The target is a protein known here as Regulator, possibly a single domain of it, and the binder is a helical minibinder of 72 residues.

Target sequence: MTDDAIESRLRSNPFFAGLEPEDLPRLASRATWRTVPANGIVFEHGDRAGSFFLLCEGAIVIEVPAISGPSLEVQRLGPGDVLGWSWLIPPYRWSFQARAEGETALIEFDGEAVREECERDPVFGYRVLKRFSSLMSERLEAARLKMMEEWNPPGFA

Starting binder: SLAEEFVEETFEDIKEVALMRGVSRDDLDDAKDEVDEFFESLRRAGVKNEFELAEFTLDFMYNVIKKLLESR

Modelled complex:
């Protein structure tokens, strides 16, 4: 296992690389490493959304409760993925559960502290919010493109 | 809603591809019903964020359409 400074990990991640270099130490200072065992819960439906995460190793399954029967698996996330934006959106509560499929390594950010800093420094706040807004849009478009690319192959005429 | 519109537009795009690959209109109508019911089930489960509604539903849609294409 490689022991990298959190800041170094952020610098190499495409999402965080879109921020200004001085933003990365500020985010890293509000983050810690977290290991979750197989089938461990990262957060539960209804929990206070005080954090967001960068998935470094392993896999996360996103689940929502069903009216009857077991929870529905709705998404899988892998290394490099950012998890969680409910820390930015009132009422700051998770609408789903996140569970580690296998042993998983995360960087957990203190979302409350980051949000407070965004309020104190609106230029930093604008950059963070802009980046998170872009991530949401990028992930949604990527999901759409995945289907188009897989099933509308190039087949050149 | 915006999520609902995005899901519907995406389904229409994928429907054309699936039709060209031989999936029947009846099967695609059934798939649309499944996708719509999944979307509503997320809302009933308390998912309120439009982005989450759209993204989770597109992932479900992928699996539904993949199954139809693999069956033919």
């Amino acid at each position: 296992m490689t022991d990298d400074a959190i800041e170094s990990r952020l610098r190499s991640n495409p999402f965080f690389a879109g921020l200004e270099p001085e933003d990365l130490p500020r985010l890293a200072s509000r983050a810690t490493w977290r290991t979750v065992p197989a089938n461990g819960i990262v957060f539960e439906h209804g929990d206070r959304a005080g954090s967001f995460f960068l998935l470094c190793e392993g896999a996360i399954v996103i689940e929502v409760p069903a009216i009857s029967g077991p929870s529905l698996e709705v998404q899988r996330l892998g290394p490099g993925d950012v998890l969680g934006w409910s820390w930015l959106i009132p009422p700051y509560r998770w609408s789903f559960q996140a569970r580690a499929e296998g042993e998983t390594a995360l960087i957990e950010f203190d979302g409350e502290a980051v949000r407070e800093e965004c309020e104190r420094d609106p230029v930093f706040g604008y950059r963070v919010l802009k980046r998170f807004s872009s991530l949401m849009s990028e992930r949604l478009e990527a999901a759409r493109l995945k289907m188009m690319e897989e099933w509308n192959p190039p087949g050149f005429a | 809603s915006l999520a609902e519109e995005f899901v519907e537009e995406t389904f229409e795009d994928i429907k054309e591809v699936a039709l060209m690959r031989g999936v029947s209109r009846d099967d695609l109508d059934d798939a649309k019903d499944e996708v719509d019911e999944f979307f509503e089930s997320l809302r009933r489960a308390g998912v309120k964020n439009e982005f989450e509604l759209a993204e989770f539903t597109l992932d479900f849609m992928y699996n539904v359409i993949k199954k139809l294409l693999e069956s033919r």

The site runs along a target helix bearing M136, L140, R144, M147 and W151, and extends onto strands and loops around L72, V74, Q75 and F96. All structures and binding effects here come from prediction, with none measured at the bench. Each variant mutates the running best binder, initially the starting design.

The first variant combines T10D and Y62D. Binder T10, in helix 1, touches target R144, while Y62, in helix 3, lies against target K146, M147, E150 and W151 and hydrogen-bonds to E150. The predicted interface is far worse than the starting one. No reliable pose emerges, so neither mutation can be blamed separately.

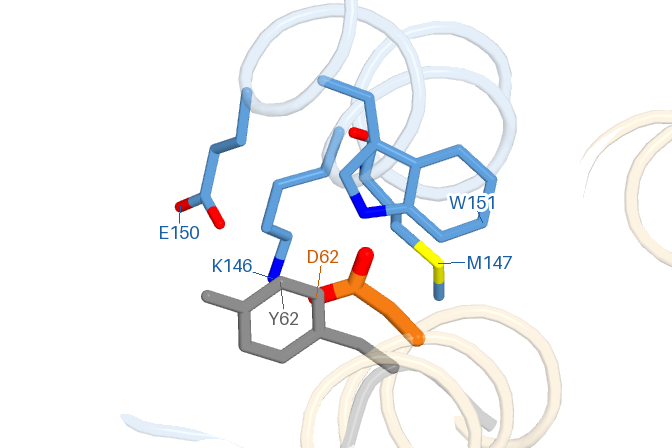
Y62D, with the old side chain in gray, the new one in orange, and target K146, M147, E150 and W151 in blue. In every panel, a dashed line is a polar contact in that particular model; only those that persist from model to model count as bonds in the text.

N49F changes a binder loop residue that only grazes target I89. After N49F, the binder likely binds about as before. The ring reaches target I89 and M136, but this added nonpolar contact brings no evident gain, and N49 stays.

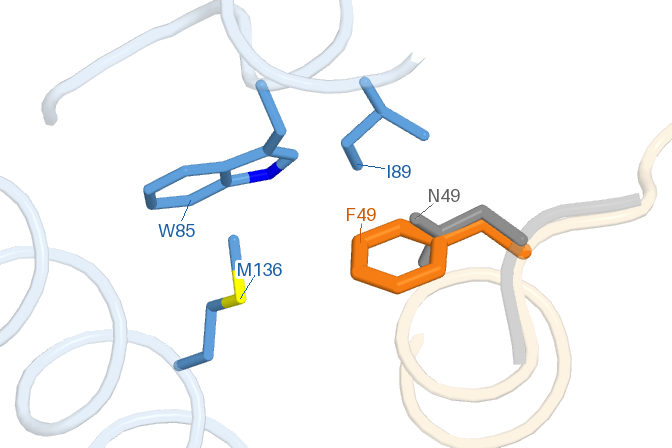
N49F with target W85, I89 and M136.

Next come M20K and S41R. Binder M20 has no consistent partner, and S41, in helix 2, brushes target L72. Together they are predicted to strengthen binding, and both enter the running best. K20 stays off the interface, while R41 rests on L72, plausibly through its long aliphatic stem. Binder L42 also gains target V74 and E52 hydrogen-bonds to target W85, though binder R44 loses target I67. Neither mutation is tested alone.

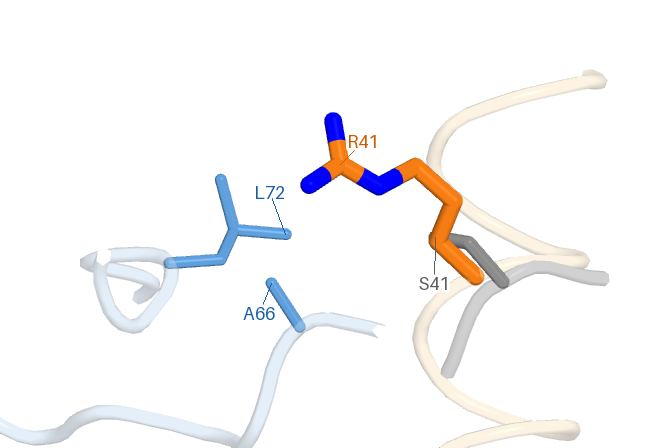
S41R with target A66 and L72.

F6V and Y62R replace two aromatics: F6 in helix 1, which touches target L140 and R144, and Y62, on the target patch from K146 to W151. This variant is predicted to bind far worse. V6 keeps only L140, and R62 loses W151 and the hydrogen bond to E150. Thinner coverage of the target helix at both ends may be responsible.

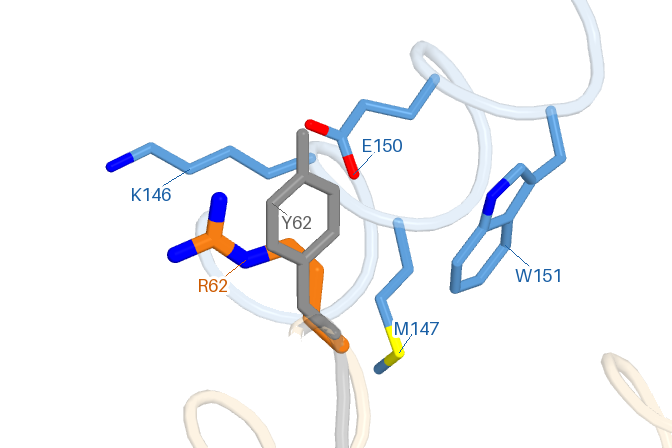
Y62R with target K146, M147, E150 and W151.

F6L comes with R41S, changing the ring against target L140 and R144 and undoing the arginine on target L72. Predicted binding after the pair is reduced. L6 keeps both partners, whereas S41 hardly reaches L72. That fits a useful role for R41, although the smaller side chain at 6 could also contribute.

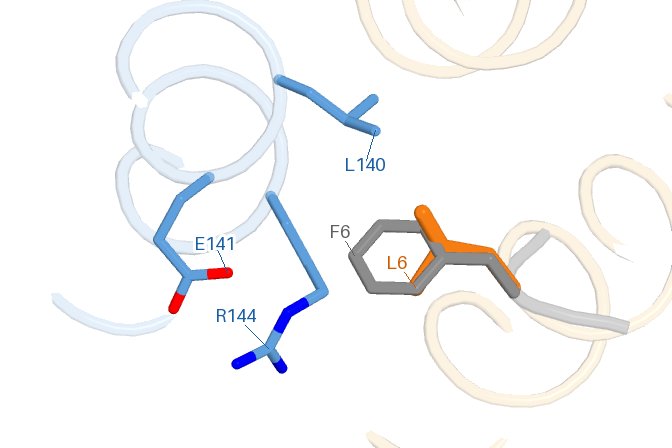
F6L with target L140, E141 and R144.

K48I alters a binder loop residue with no regular contact, and Y62R again replaces the tyrosine bonded to target E150. Computed binding is far down against the running best. I48 finds no steady partner. R62 forms a salt bridge with E150 and touches target M147, but it loses W151 and brings positive charge near K146. The new ion pair seems a poor substitute for the ring.

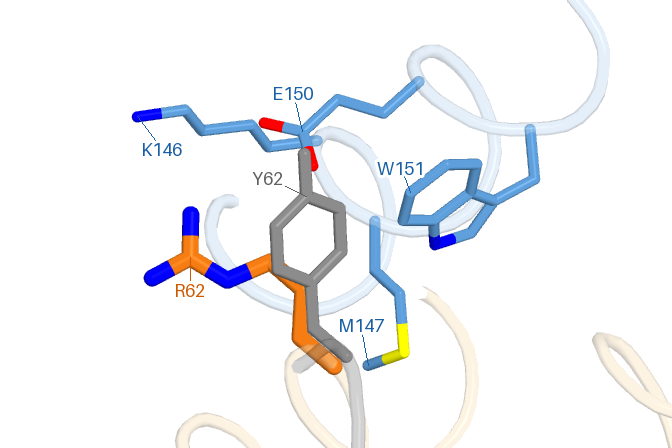
Y62R with target K146, M147, E150 and W151.

A54G removes a helix 3 methyl group that presses on target L140. The predicted interface is better than that of the running best, so G54 is carried forward. Glycine scarcely touches L140, and no new contact explains the gain. Although glycine usually destabilizes helices, the extra room may let the two surfaces settle together.

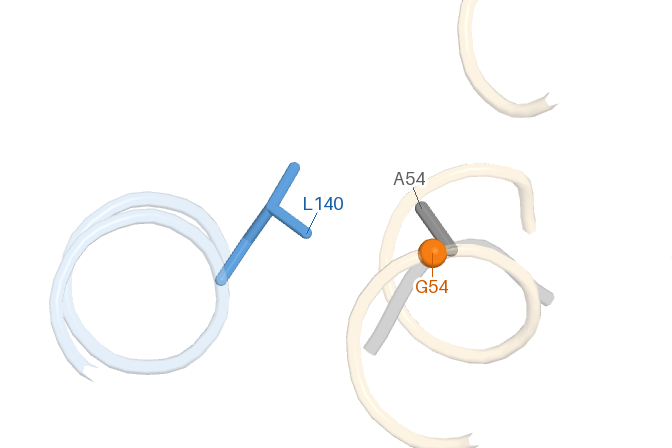
A54G with target L140.

Y62Q changes only the tyrosine spanning target K146, M147, E150 and W151. After it, the binder likely binds far more loosely. Q62 retains just M147, and binder A45 loses target P65. This isolates position 62 and suggests that a flexible polar side chain cannot replace a broad ring tipped with a hydroxyl.

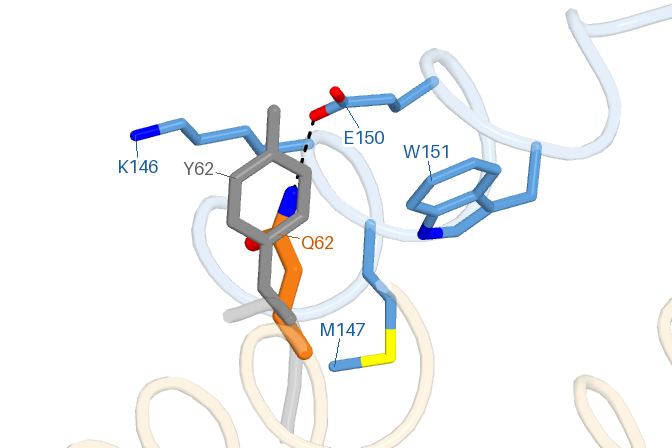
Y62Q with target K146, M147, E150 and W151.

V17G and F51E act on separate helices. Binder V17 touches target W151 and P153, and F51 covers target M136, S137 and L140. The modelled effect is to weaken binding greatly. G17 makes only glancing contact, while E51 keeps M136 and hydrogen-bonds to S137 but loses L140. Both give up nonpolar packing, which new hydrogen bonds apparently do not repay.

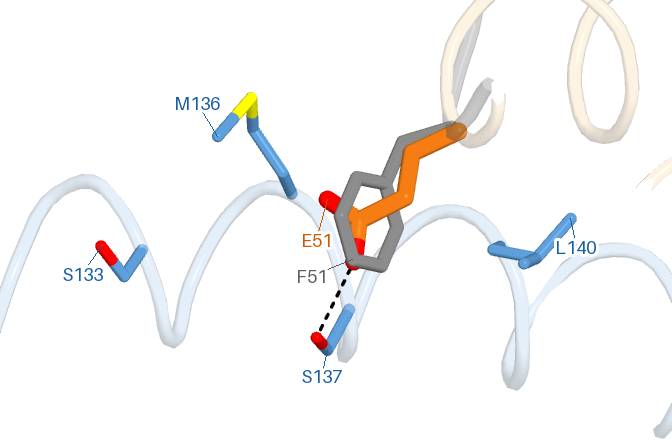
F51E with target S133, M136, S137 and L140.

N49W revisits the loop asparagine, which now skims target W85, I89 and M136. This variant is expected to bind far worse. The complex has no dependable pose. Since phenylalanine was tolerated in an earlier background, the larger indole may exceed the available space.

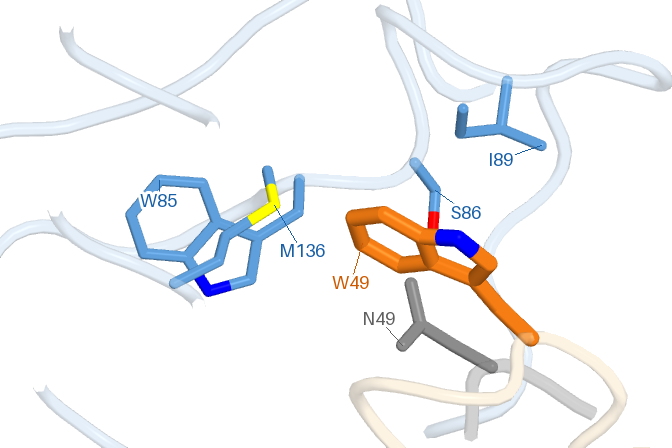
N49W with target W85, S86, I89 and M136.

T10E is paired with F56N. Binder T10 lightly touches target R144 and M147, and F56, in helix 3, sits against target V74, Q75 and F96. Predicted binding is sharply reduced. With no trustworthy pose to inspect, losing the ring from a largely hydrophobic patch is a plausible cause, but T10E may share the blame.

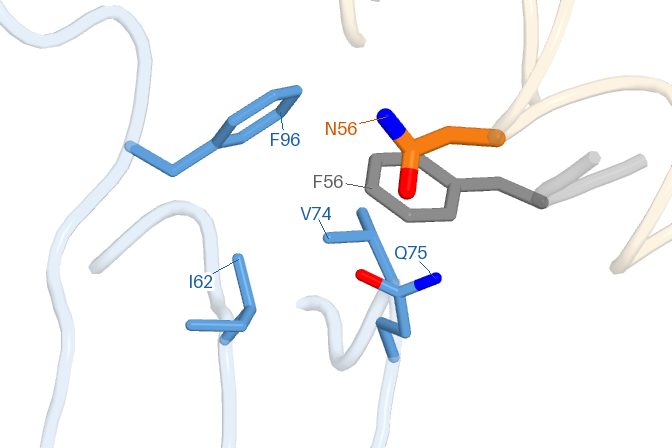
F56N with target I62, V74, Q75 and F96.

V17L and L58Y enlarge two side chains: V17, against target W151 and P153, and L58, against target A143, R144 and M147. Modelled binding is far down relative to the running best. The binder cannot be placed with confidence. Tyrosine may crowd the target helix, though its effect cannot be separated from that of V17L.

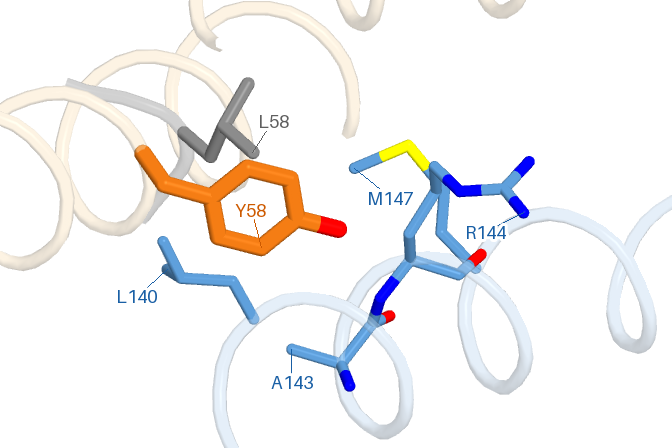
L58Y with target L140, A143, R144 and M147.

F51I replaces the ring over target M136, S137 and L140. The predicted interface is worse than that of the running best. I51 keeps M136 and L140 but no longer reaches S137. Hydrophobicity alone seems insufficient here, and the flat ring probably fits better than a branched chain.

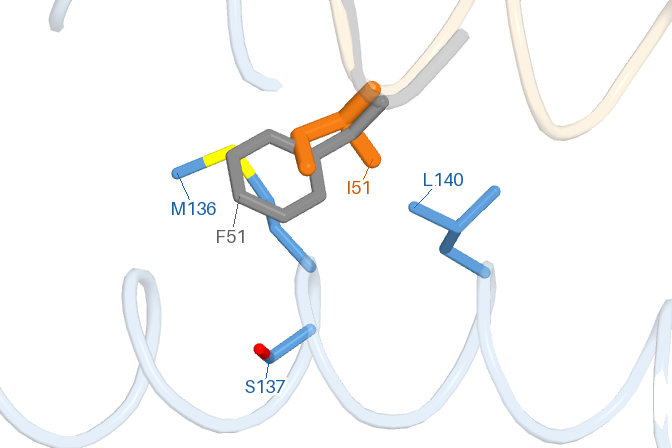
F51I with target M136, S137 and L140.

E52R and L69V both fall in helix 3. Binder E52 touches target W85 and F96 and hydrogen-bonds to W85, while L69 touches target W151. After these mutations, the binder likely binds much more loosely. V69 keeps its partner, but R52 loses the hydrogen bond and F96 and sits near target R139. Binder F51 and E55 also lose target L140. Repulsion between the arginines is a reasonable suspect, though not isolated.

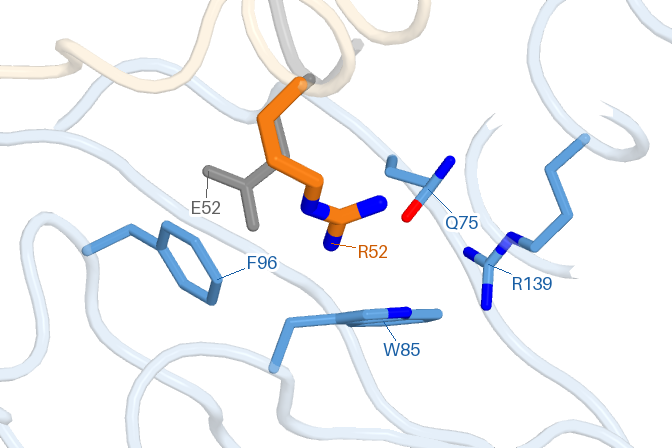
E52R with target Q75, W85, F96 and R139.

E16P changes a helix 1 residue with no lasting contact, and F38Y adds a hydroxyl to the helix 2 ring against target L72 and V74. The pair is predicted to strengthen binding, and both join the running best. P16 meets target P154, Y38 keeps L72 but not V74, and binder T10 gains target M147, while binder R21 loses its hydrogen bond to the target W151 backbone. Proline packing on proline may help, but the credit belongs to the pair.

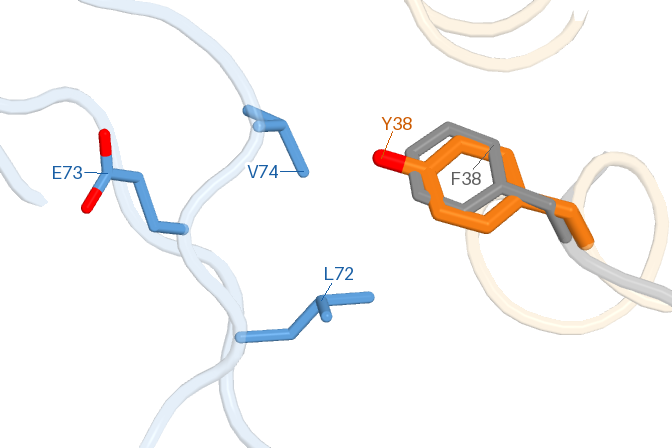
F38Y with target L72, E73 and V74.

G46Y and G54M put large side chains in place of glycines. Binder G46, in a loop, brushes target H45 and S95, and G54 brushes target L140. This variant is predicted to bind far worse. No credible pose results. Crowding at either site is possible, and at 54 it would agree with the earlier preference for glycine over alanine.

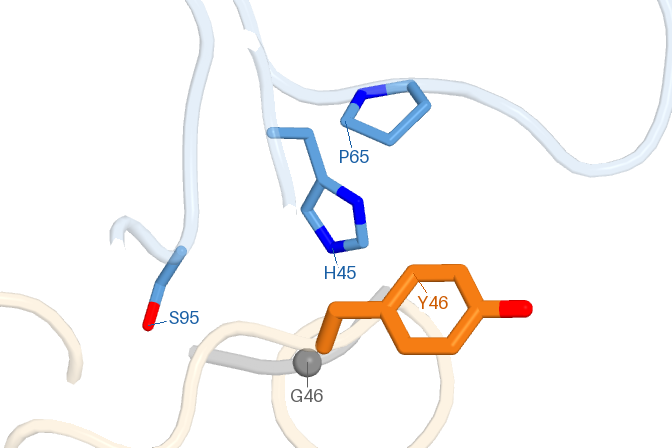
G46Y with target H45, P65 and S95.

I14V shortens a helix 1 residue touching target M147, M148 and W151, and Y62N replaces the tyrosine that shares M147 and W151 and bonds to target E150. Computed binding is greatly reduced. V14 loses M148, while N62 keeps M147 and hydrogen-bonds to W151 but gives up K146 and E150. As with Y62Q, the missing ring could be explanation enough.

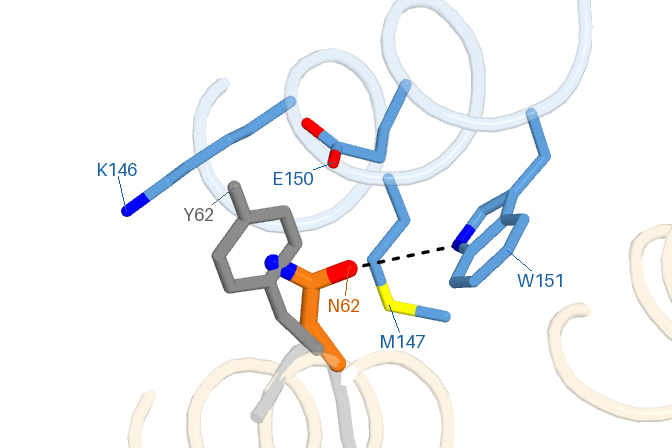
Y62N with target K146, M147, E150 and W151.

F56L and I65L place leucines where the binder meets target V74, Q75 and F96 and target W151, respectively. Predicted binding is down against the running best. Both leucines keep those partners, so their contacts do not explain the drop. Packing shifts nearby, however: binder V17 and A18 gain W151, Y62 and K66 lose it, and P16 leaves target P154.

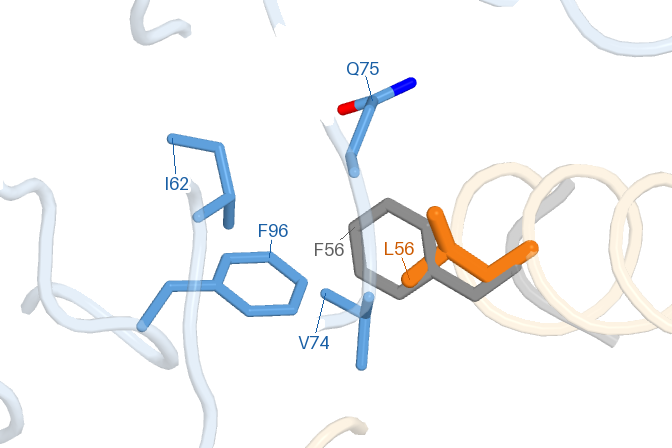
F56L with target I62, V74, Q75 and F96.

Y38E accompanies F56L, removing the ring on target L72 and the ring on target V74, Q75 and F96. The predicted interface is far worse than that of the running best. E38 loses L72 and only grazes V74, and L56 this time loses F96. A carboxylate probably suits these nonpolar strand residues poorly, though both mutations may contribute.

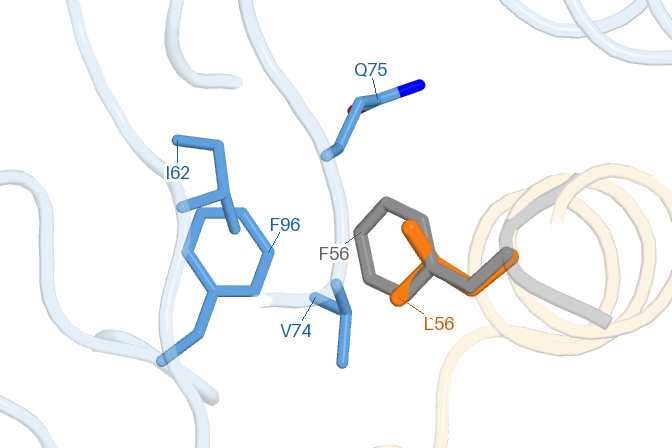
F56L with target I62, V74, Q75 and F96.

The best design overall carries E16P, M20K, F38Y, S41R and A54G. It is predicted to bind far better than the starting design, with a confidently modelled interface.

Final binder: SLAEEFVEETFEDIKPVALKRGVSRDDLDDAKDEVDEYFERLRRAGVKNEFELGEFTLDFMYNVIKKLLESR

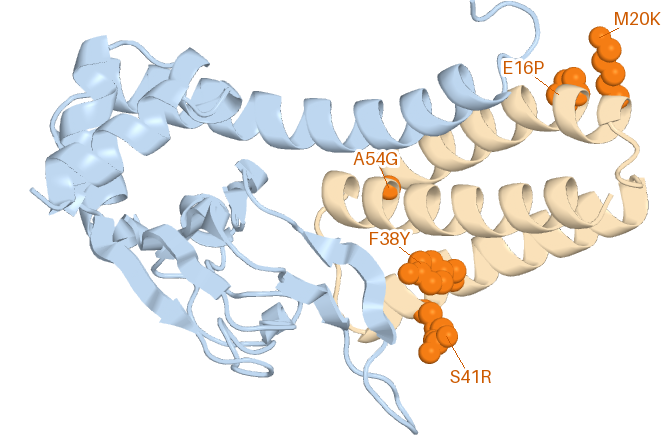
The final complex, with the target in pale blue, the binder in pale orange, and side chains that differ from the start as orange spheres.

The predictions favor a binder that covers the target helix with well-fitted nonpolar and aromatic side chains. Single mutations give the clearest evidence: tyrosine at binder 62 over target M147 and W151, bonded to E150; phenylalanine at 51 over target M136 and L140; and glycine at 54, facing L140. Binder F6, I14, L58, I65 and L69 complete this face, and D13 and E55 form salt bridges with target R144 and R139, though their individual contributions are untested.

Paired mutations give softer support for F56 against target V74 and F96, Y38 and R41 on target L72, E52 bonded to target W85, and P16 and V17 by target P154 and P153. The predictions argue against trading interface rings for polar or charged residues and against tryptophan at 49. More tentatively, they disfavor positive charge at 52 and added bulk at 46, 54 or 58.